# Designing a minibinder against bacterial acylphosphatase

How does a small protein hold on to a site made partly of bare backbone? On bacterial acylphosphatase, the surface in question combines a glycine-rich loop, positively charged arginines and exposed hydrophobic side chains. A binder has to cover the greasy parts while compensating polar groups for the water they lose.

Target sequence: MKRKLAARVSGRVQGVGYRYFARETAVMLGLGGFARNLPGGDVEVEAEGERESLERLLEALRKGPPASRVSGVEAEWSEPEGGNAAGAGFRILF

Starting binder, 86 residues: SELEKAAKYILKNYPITEEELEELIKHAKKLIREYKKAKKKLSKKEREKEKKKLFKKLVNNFIDYALLSRKDAERLADELLKKYAN

Structure prediction before any mutation:
Amino acid sequence: MKRKLAARVSGRVQGVGYRYFARETAVMLGLGGFARNLPGGDVEVEAEGERESLERLLEALRKGPPASRVSGVEAEWSEPEGGNAAGAGFRILF
Amino acid sequence: SELEKAAKYILKNYPITEEELEELIKHAKKLIREYKKAKKKLSKKEREKEKKKLFKKLVNNFIDYALLSRKDAERLADELLKKYAN
């Protein structure tokens, strides 16, 4: 079933390849969406797709790439908006 | 120019297309332009603080977009600031 995941990732997560990691993971899982650095040091990730694939993305986000140190992930689930469908791709936003 | 040399080095050594690097640099130039407008209202100390924040943001974007090493990201950010910030 299609869902939307909105995640806020905290820790040492900016400037460590996190957005690249998020994009590569989401693409592998067939998810659309984006990853963005927030002013306070967190990374925002939004994704849409199959619930099971989103759960796999969330698990990967908790681990992060080797250079990161994730201290927490706050996740919210909602109905898909359609604009982040897998066909639209996954983007790194600035 | 030194900026052109830095850009060519990155295209050779990192998994980024020419089009992607152009977009990354275009965004960096936008951030620098915004800094230049804002600094007119800032004290000398405030300008230095904001320039350090800008530098860090550029470096983070370069690392997070194409996995640049910190050294290479800082070189590119330095060259952009030299050419466009003042």
């Amino acid at each position: 079933m299609k869902r939307k995941l909105a995640a806020r990732v905290s820790g040492r997560v900016q400037g460590v390849g996190y957005r690249y990691f998020a994009r590569e993971t989401a693409v592998m899982l067939g998810l659309g969406g984006f990853a963005r650095n927030l002013p306070g040091g967190d990374v925002e990730v939004e994704a849409e797709g199959e619930r099971e694939s989103l759960e796999r993305l969330l698990e990967a986000l908790r681990k992060g790439p080797p250079a990161s140190r994730v201290s927490g992930v706050e996740a919210e689930w909602s109905e898909p908006e359609g604009g982040n469908a897998a066909g639209a791709g996954f983007r790194i936003l600035f | 120019s030194e900026l052109e040399k830095a850009a060519k080095y990155i295209l050779k050594n990192y998994p980024i297309t020419e089009e992607e690097l152009e977009e990354l640099i275009k965004h960096a130039k936008k951030l620098i332009r915004e800094y230049k407008k804002a600094k007119k209202k800032l004290s000398k100390k405030e300008r230095e603080k904001e320039k350090k924040k800008l530098f860090k943001k550029l470096v983070n974007n370069f690392i997070d977009y194409a996995l640049l090493s910190r050294k290479d990201a800082e070189r590119l950010a330095d060259e952009l600031l030299k050419k466009y910030a003042n």

Every structure and binding change here is a computational prediction, not an observation.

At the start, binder Asp64, on helix 3, sits against the target's Gly15 to Tyr20 stretch, flanked by binder Asn60, Asn61, Ile63 and Leu67. Binder Leu24, His27 and Tyr65 gather around the target's terminal Phe94. Each step alters the current lead, the best design so far.

## Helix 3 and its neighbours

Q: Which is predicted to bind more tightly, the N61H+L67I variant or the starting design?

A: The starting design, by far. Its Asn61 hydrogen-bonds to target Arg19 and touches Phe94, while its loop residue Leu67 rests on target Tyr20. The variant has no reliable docked structure. A bulkier histidine or a beta-branched isoleucine could each spoil the fit.

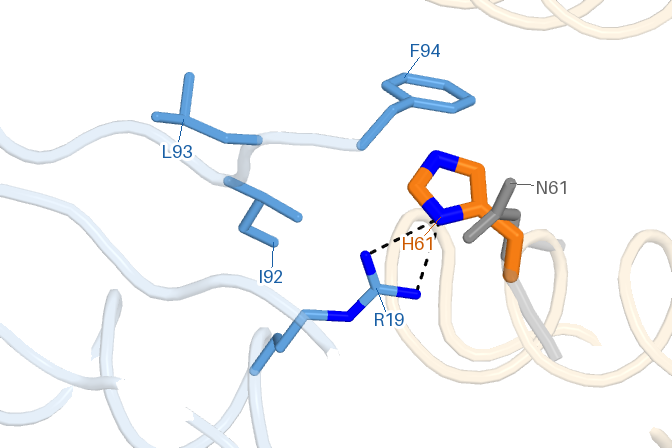
N61H near target Arg19, Ile92, Leu93 and Phe94, with the old side chain gray, the new one orange and target residues blue. Each close-up shows one of several predicted models, with close polar atoms joined by dashes; the discussion ignores those that don't recur across predictions.

Q: Does H27L+L67Y reduce binding?

A: Yes, predicted binding falls sharply. Binder His27, on helix 2, normally meets target Phe94, and binder Leu67 meets target Tyr20. With a ring removed at the first site and added at the second, the binder cannot be placed with confidence. Tyrosine may be too large here, but either change could be responsible.

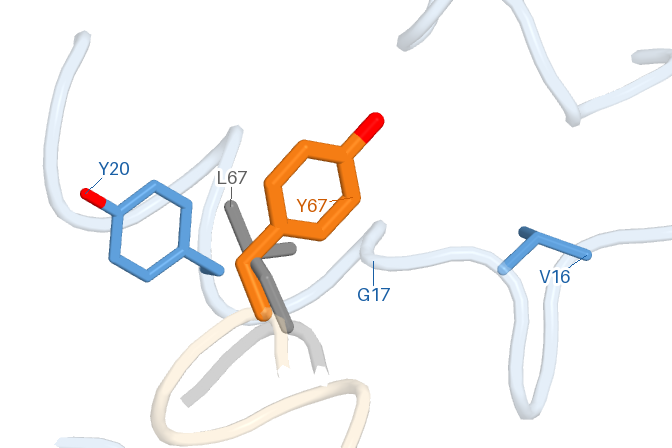
L67Y beside target Val16, Gly17 and Tyr20.

Q: With N61Y+D64L, is binding tightened or loosened?

A: Greatly loosened, the model suggests, and no clear binding mode remains. Binder Asp64 hydrogen-bonds to the target backbone from Gly15 to Tyr18 and to Asn37, and forms a salt bridge with Arg19. A leucine side chain can do none of that. This is a likely cause, although tyrosine also replaces the binder's Asn61 beside target Arg19.

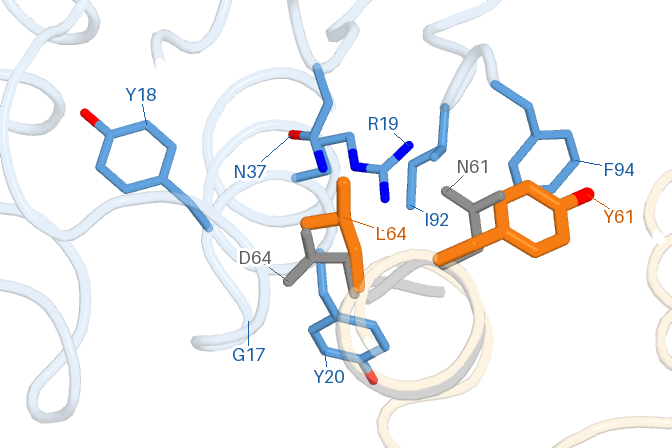
N61Y+D64L laid onto the earlier design's pose, with target Gly17 to Tyr20, Asn37, Ile92 and Phe94.

Q: What does I63G+R70N do to binding?

A: It severely weakens predicted binding. Binder Ile63 lies against target Gly15 and Val16, whereas binder Arg70, on helix 4, only grazes Gly15. Glycine removes the hydrophobic side chain and tends to destabilize helices, which may be why the variant finds no dependable position.

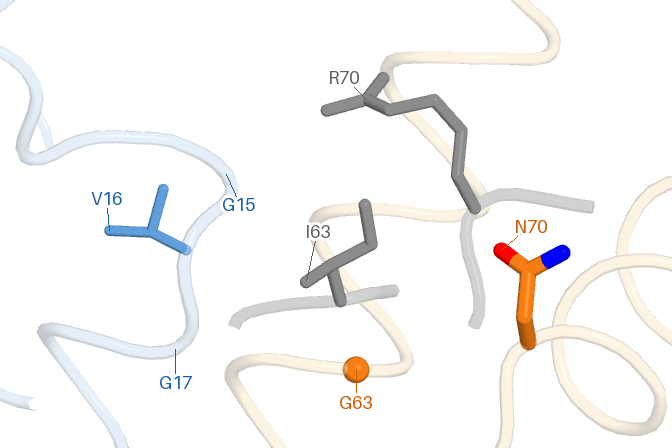
I63G+R70N beside target Gly15, Val16 and Gly17.

Q: Does N60V+L67V sacrifice binding strength?

A: Yes, computed strength drops. Binder Val60 keeps the asparagine's contact with target Gly15 and adds Gln14, and binder Val67 still reaches target Tyr20. Binder Glu20 even gains a salt bridge to target Arg23. These contacts do not explain the loss, though valine's modest helix propensity might matter at position 60.

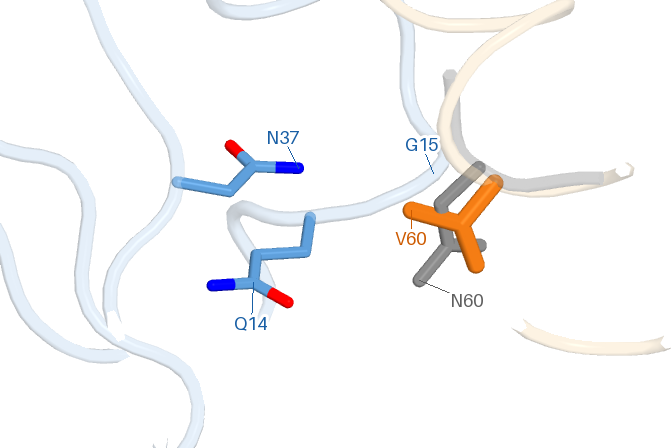
N60V near target Gln14, Gly15 and Asn37.

## The ends of the binder

Q: Does K5E+N86Q give better affinity than the current lead has?

A: No, predicted affinity is about equal. Neither binder position 5, in helix 1, nor position 86, at the chain's end, holds a lasting target contact before or after. That probably explains why even a charge reversal is tolerated. The starting design remains the lead.

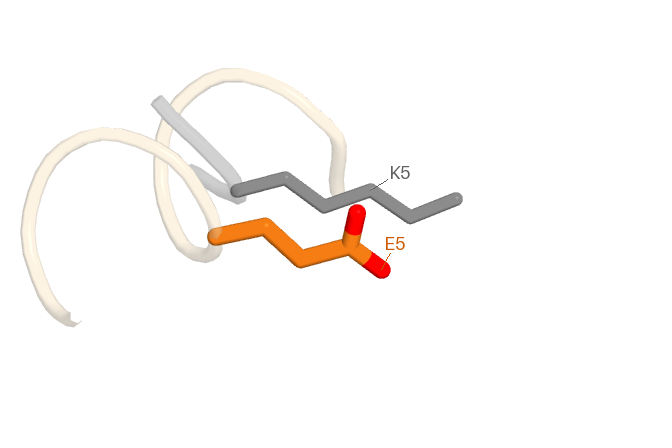
K5E, with no target residue close enough to draw.

## Facing the glycine-rich loop and the arginines

Q: Compare I63L+D64Q with the current lead: which is modelled to bind more tightly?

A: The lead, by a wide margin, and the variant's placement is uncertain. Glutamine can still form hydrogen bonds, but it is longer than binder Asp64 and lacks the charge that suits the target's backbone NH groups and Arg19. Leucine also changes the shape offered to target Gly15 and Val16, so both may contribute.

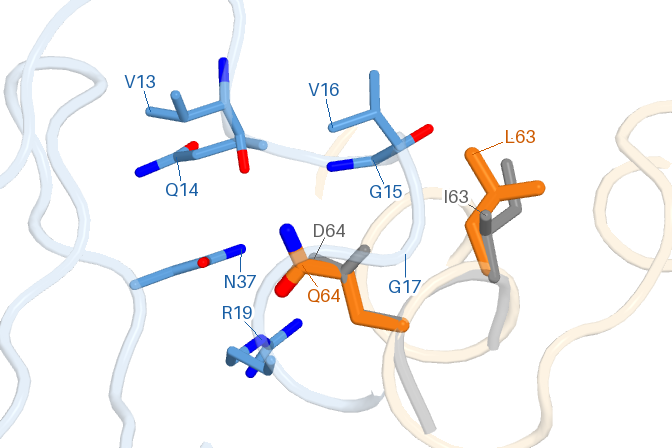
I63L+D64Q laid onto the earlier design's pose, with target Val13 to Gly17, Arg19 and Asn37.

Q: Does P15I+Y65M reduce binding?

A: Yes, a large reduction is predicted, with no trustworthy complex to inspect. In the lead, binder Tyr65 leans on target Ile92 and Phe94, and the binder's loop residue Pro15 brushes target Tyr20. Flexible methionine may be a poor substitute for a flat ring, and losing proline may loosen the loop.

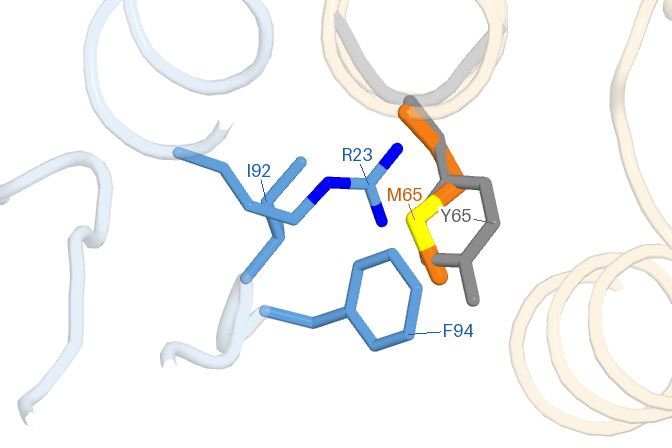
Y65M near target Arg23, Ile92 and Phe94.

Q: Does N61M+L67M tighten or loosen binding?

A: It loosens binding considerably in the model, leaving the docking unresolved. Methionine cannot reproduce binder Asn61's amide hydrogen bond to target Arg19, and it is floppier than binder Leu67 against target Tyr20. Position 61 may need a polar partner for the arginine, though this pair cannot establish that.

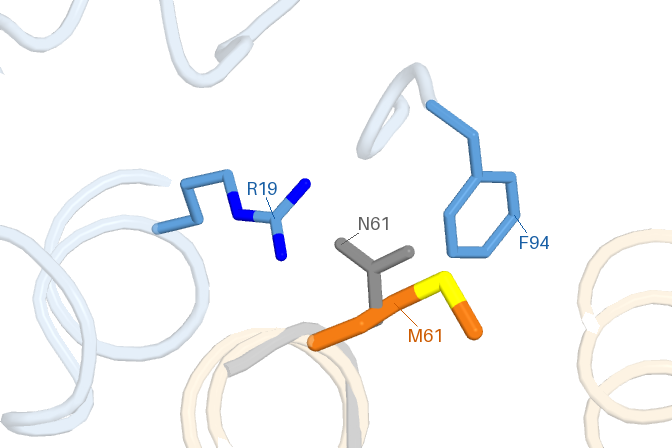
N61M beside target Arg19 and Phe94.

Q: What does N60D+N61D do to binding?

A: It strengthens predicted binding, and this variant becomes the current lead. Binder Asp60 stays against target Gly15. Binder Asp61 keeps the contact with target Phe94 and turns the hydrogen bond with Arg19 into a salt bridge. Aspartate has nearly the shape of asparagine, so it can add complementary charge without needing more room. The new salt bridge is a plausible source of the gain, but neither change is tested alone.

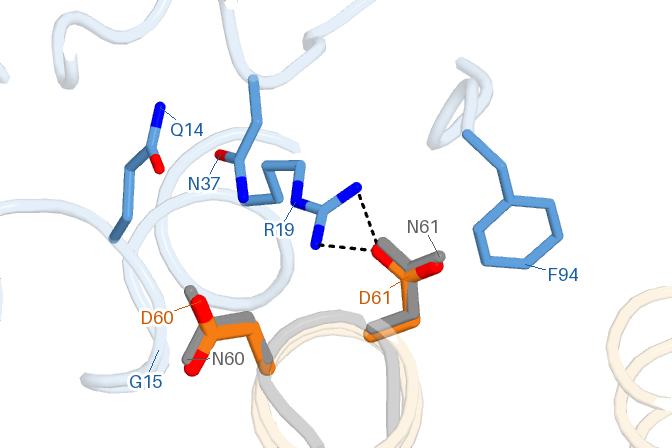
N60D+N61D with target Gln14, Gly15, Arg19, Asn37 and Phe94.

Q: Does P15I+Y65L sacrifice binding strength?

A: Yes, a great deal, according to the prediction. Binder Leu65 still touches target Ile92 and Phe94 but lacks the backbone hydrogen bond that Tyr65 makes with target Arg23 in this lead. Binder Ile15 loses proline's faint contact with target Tyr20, and binder Asp64 loses its bond to target Gly15. Both Tyr65 replacements come with P15I, so the two positions cannot be separated.

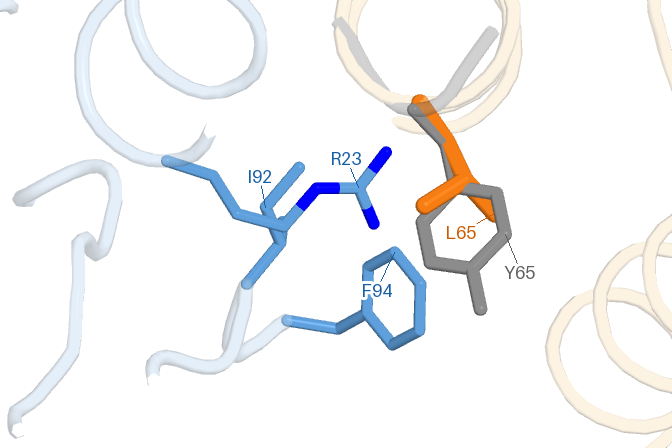
Y65L near target Arg23, Ile92 and Phe94.

Q: Does L24F+D64S improve on the current lead's affinity?

A: No, expected affinity is far poorer, and no convincing docked arrangement emerges. Serine is neutral and probably too short to engage the target loop and Arg19 as binder Asp64 does. On helix 2, phenylalanine in place of Leu24 might also crowd its partner, target Phe94.

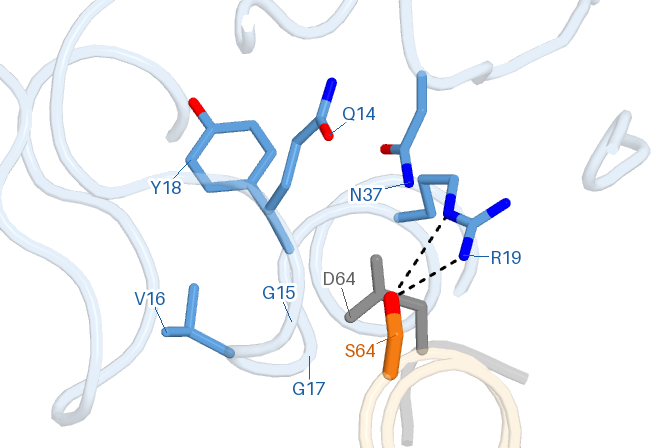
D64S with target Gln14 to Arg19 and Asn37.

Q: Between E20Q+I63L and the current lead, which binds more tightly?

A: The lead is predicted to bind much more tightly. Binder position 20, on helix 2, has no persistent contact either way. Binder Ile63 lightly skims target Gly15 to Gly17 in this lead, whereas Leu63 settles on Val16. Binder Asp60 gains a backbone hydrogen bond with target Arg19, but binder Asp64 loses its bond to target Gly15. Leucine's different branching may nudge the neighbouring aspartate, and removing Glu20's charge may lessen attraction to the target's arginines.

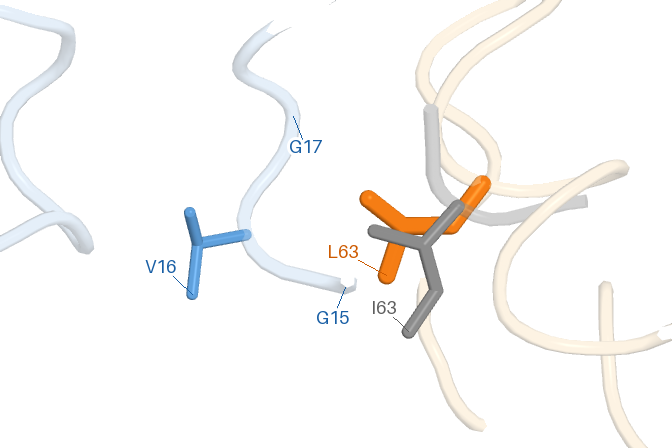
I63L beside target Gly15, Val16 and Gly17.

## Helix 2 and the target's terminal phenylalanine

Q: Does H27A+L31K reduce binding?

A: No, predicted binding increases, and both changes join the lead. Binder Ala27 still contacts target Phe94 despite being smaller than histidine. Binder Lys31 now reaches the same residue, where Leu31 had no steady partner, and binder Asp60 gains a backbone hydrogen bond with target Arg19. Alanine may open space while lysine's long hydrocarbon stem lies along the ring, but the gain belongs to the pair.

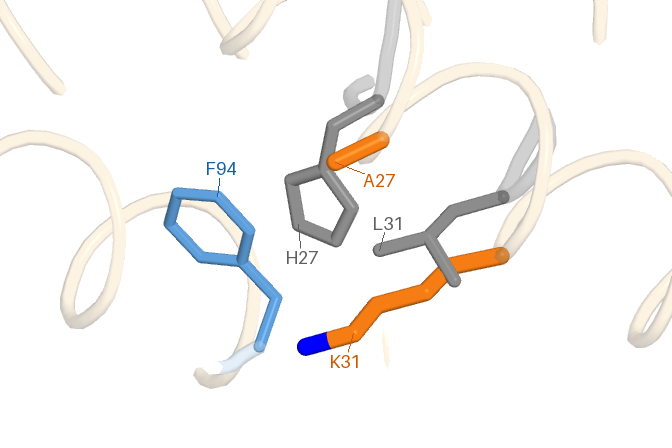
H27A+L31K beside target Phe94.

Q: With K37E+K52R, is binding tightened or loosened?

A: Seemingly neither, going by the model, so the lead stays. Binder positions 37, on helix 2, and 52, on helix 3, make no sustained contact with the target in either version. Adding negative charge here brings no apparent benefit, presumably because no target partner is within reach.

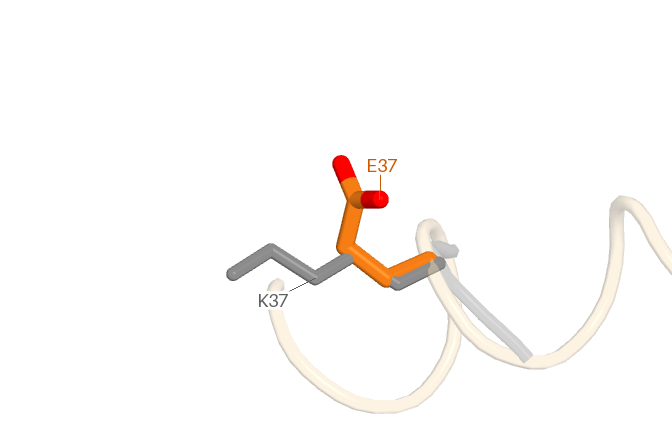
K37E, with no target residue near enough to show.

## The rim and the outer helices

Q: What does L67M+R70F do to binding?

A: It weakens computed binding. Binder Met67 keeps leucine's contact with target Tyr20 and adds Gly17, but binder Phe70 loses arginine's glancing touch on target Gly15. Binder Ile63 also comes away from target Val16. The extra contact may therefore come at the cost of the fit nearby.

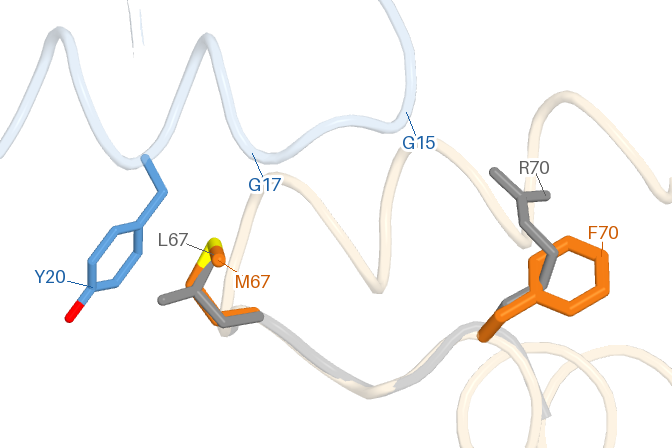
L67M+R70F with target Gly15, Gly17 and Tyr20.

Q: Does D60Q+I63S sacrifice binding strength?

A: Yes, the predicted loss is large, and the binder's position becomes uncertain. In the lead, binder Asp60 touches target Gly15 and has a backbone hydrogen bond with Arg19, while binder Ile63 covers target Gly15 and Val16. The variant gives up both a negative charge and hydrophobic cover for the loop, either of which could matter.

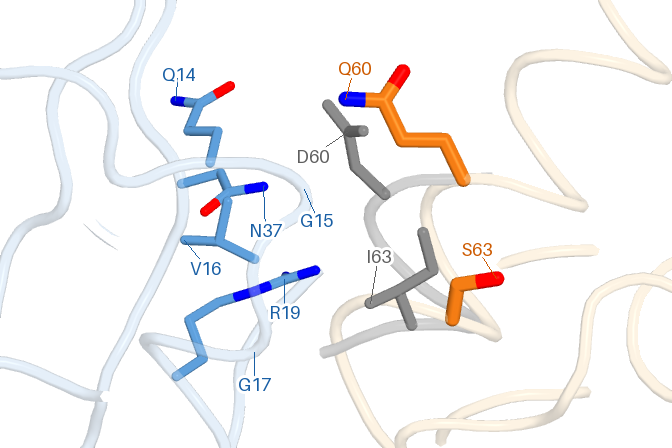
D60Q+I63S with target Gln14 to Gly17, Arg19 and Asn37.

Q: Does L3Y+L81I give better affinity than the current lead has?

A: No, modelled affinity is about the same, and the changes are not kept. Binder positions 3, in helix 1, and 81, in helix 4, form no stable target contacts with either the old or the new side chains, which fits the neutral result.

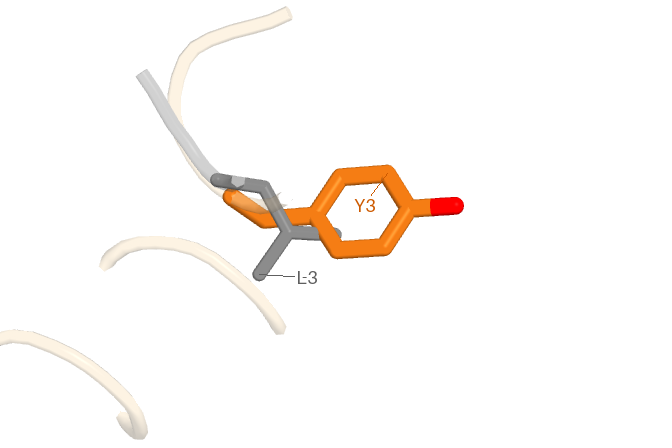
L3Y, with no target residue within drawing distance.

## The whole interface

The best design carries H27A+L31K+N60D+N61D and is predicted to bind far better than the start.

Final sequence: SELEKAAKYILKNYPITEEELEELIKAAKKKIREYKKAKKKLSKKEREKEKKKLFKKLVDDFIDYALLSRKDAERLADELLKKYAN

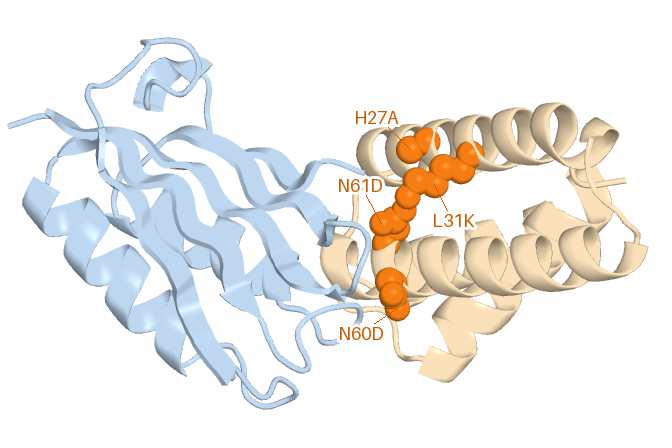
The final complex, with the target pale blue, the binder pale orange and side chains that differ from the start as orange spheres.

The predictions favor short acidic side chains along the binder's helix 3. Asp64 appears central, hydrogen-bonding to the target backbone at Gly15, Val16 and Gly17 while pairing with Arg19. Binder Asp61 shares that arginine, and binder Asp60 sits against target Gly15.

Around this polar centre, they favor closely fitted nonpolar surfaces: binder Ile63 on target Gly15 and Val16, binder Leu67 on target Tyr20, and binder Tyr65 on target Ile92 and Phe94. Helix 2 completes the setting for Phe94 with Leu24, a small Ala27 and a long Lys31.

They argue against neutral replacements for binder Asp64 and against reshaping positions 63, 65 or 67, even conservatively. Every variant that does so fares worse, although each carries a second change that could share the blame. Steps confined to positions that never touch the target leave predicted binding about level. What the predictions reward is negative charge facing the target's loop and Arg19, with a snug fit around its Phe94.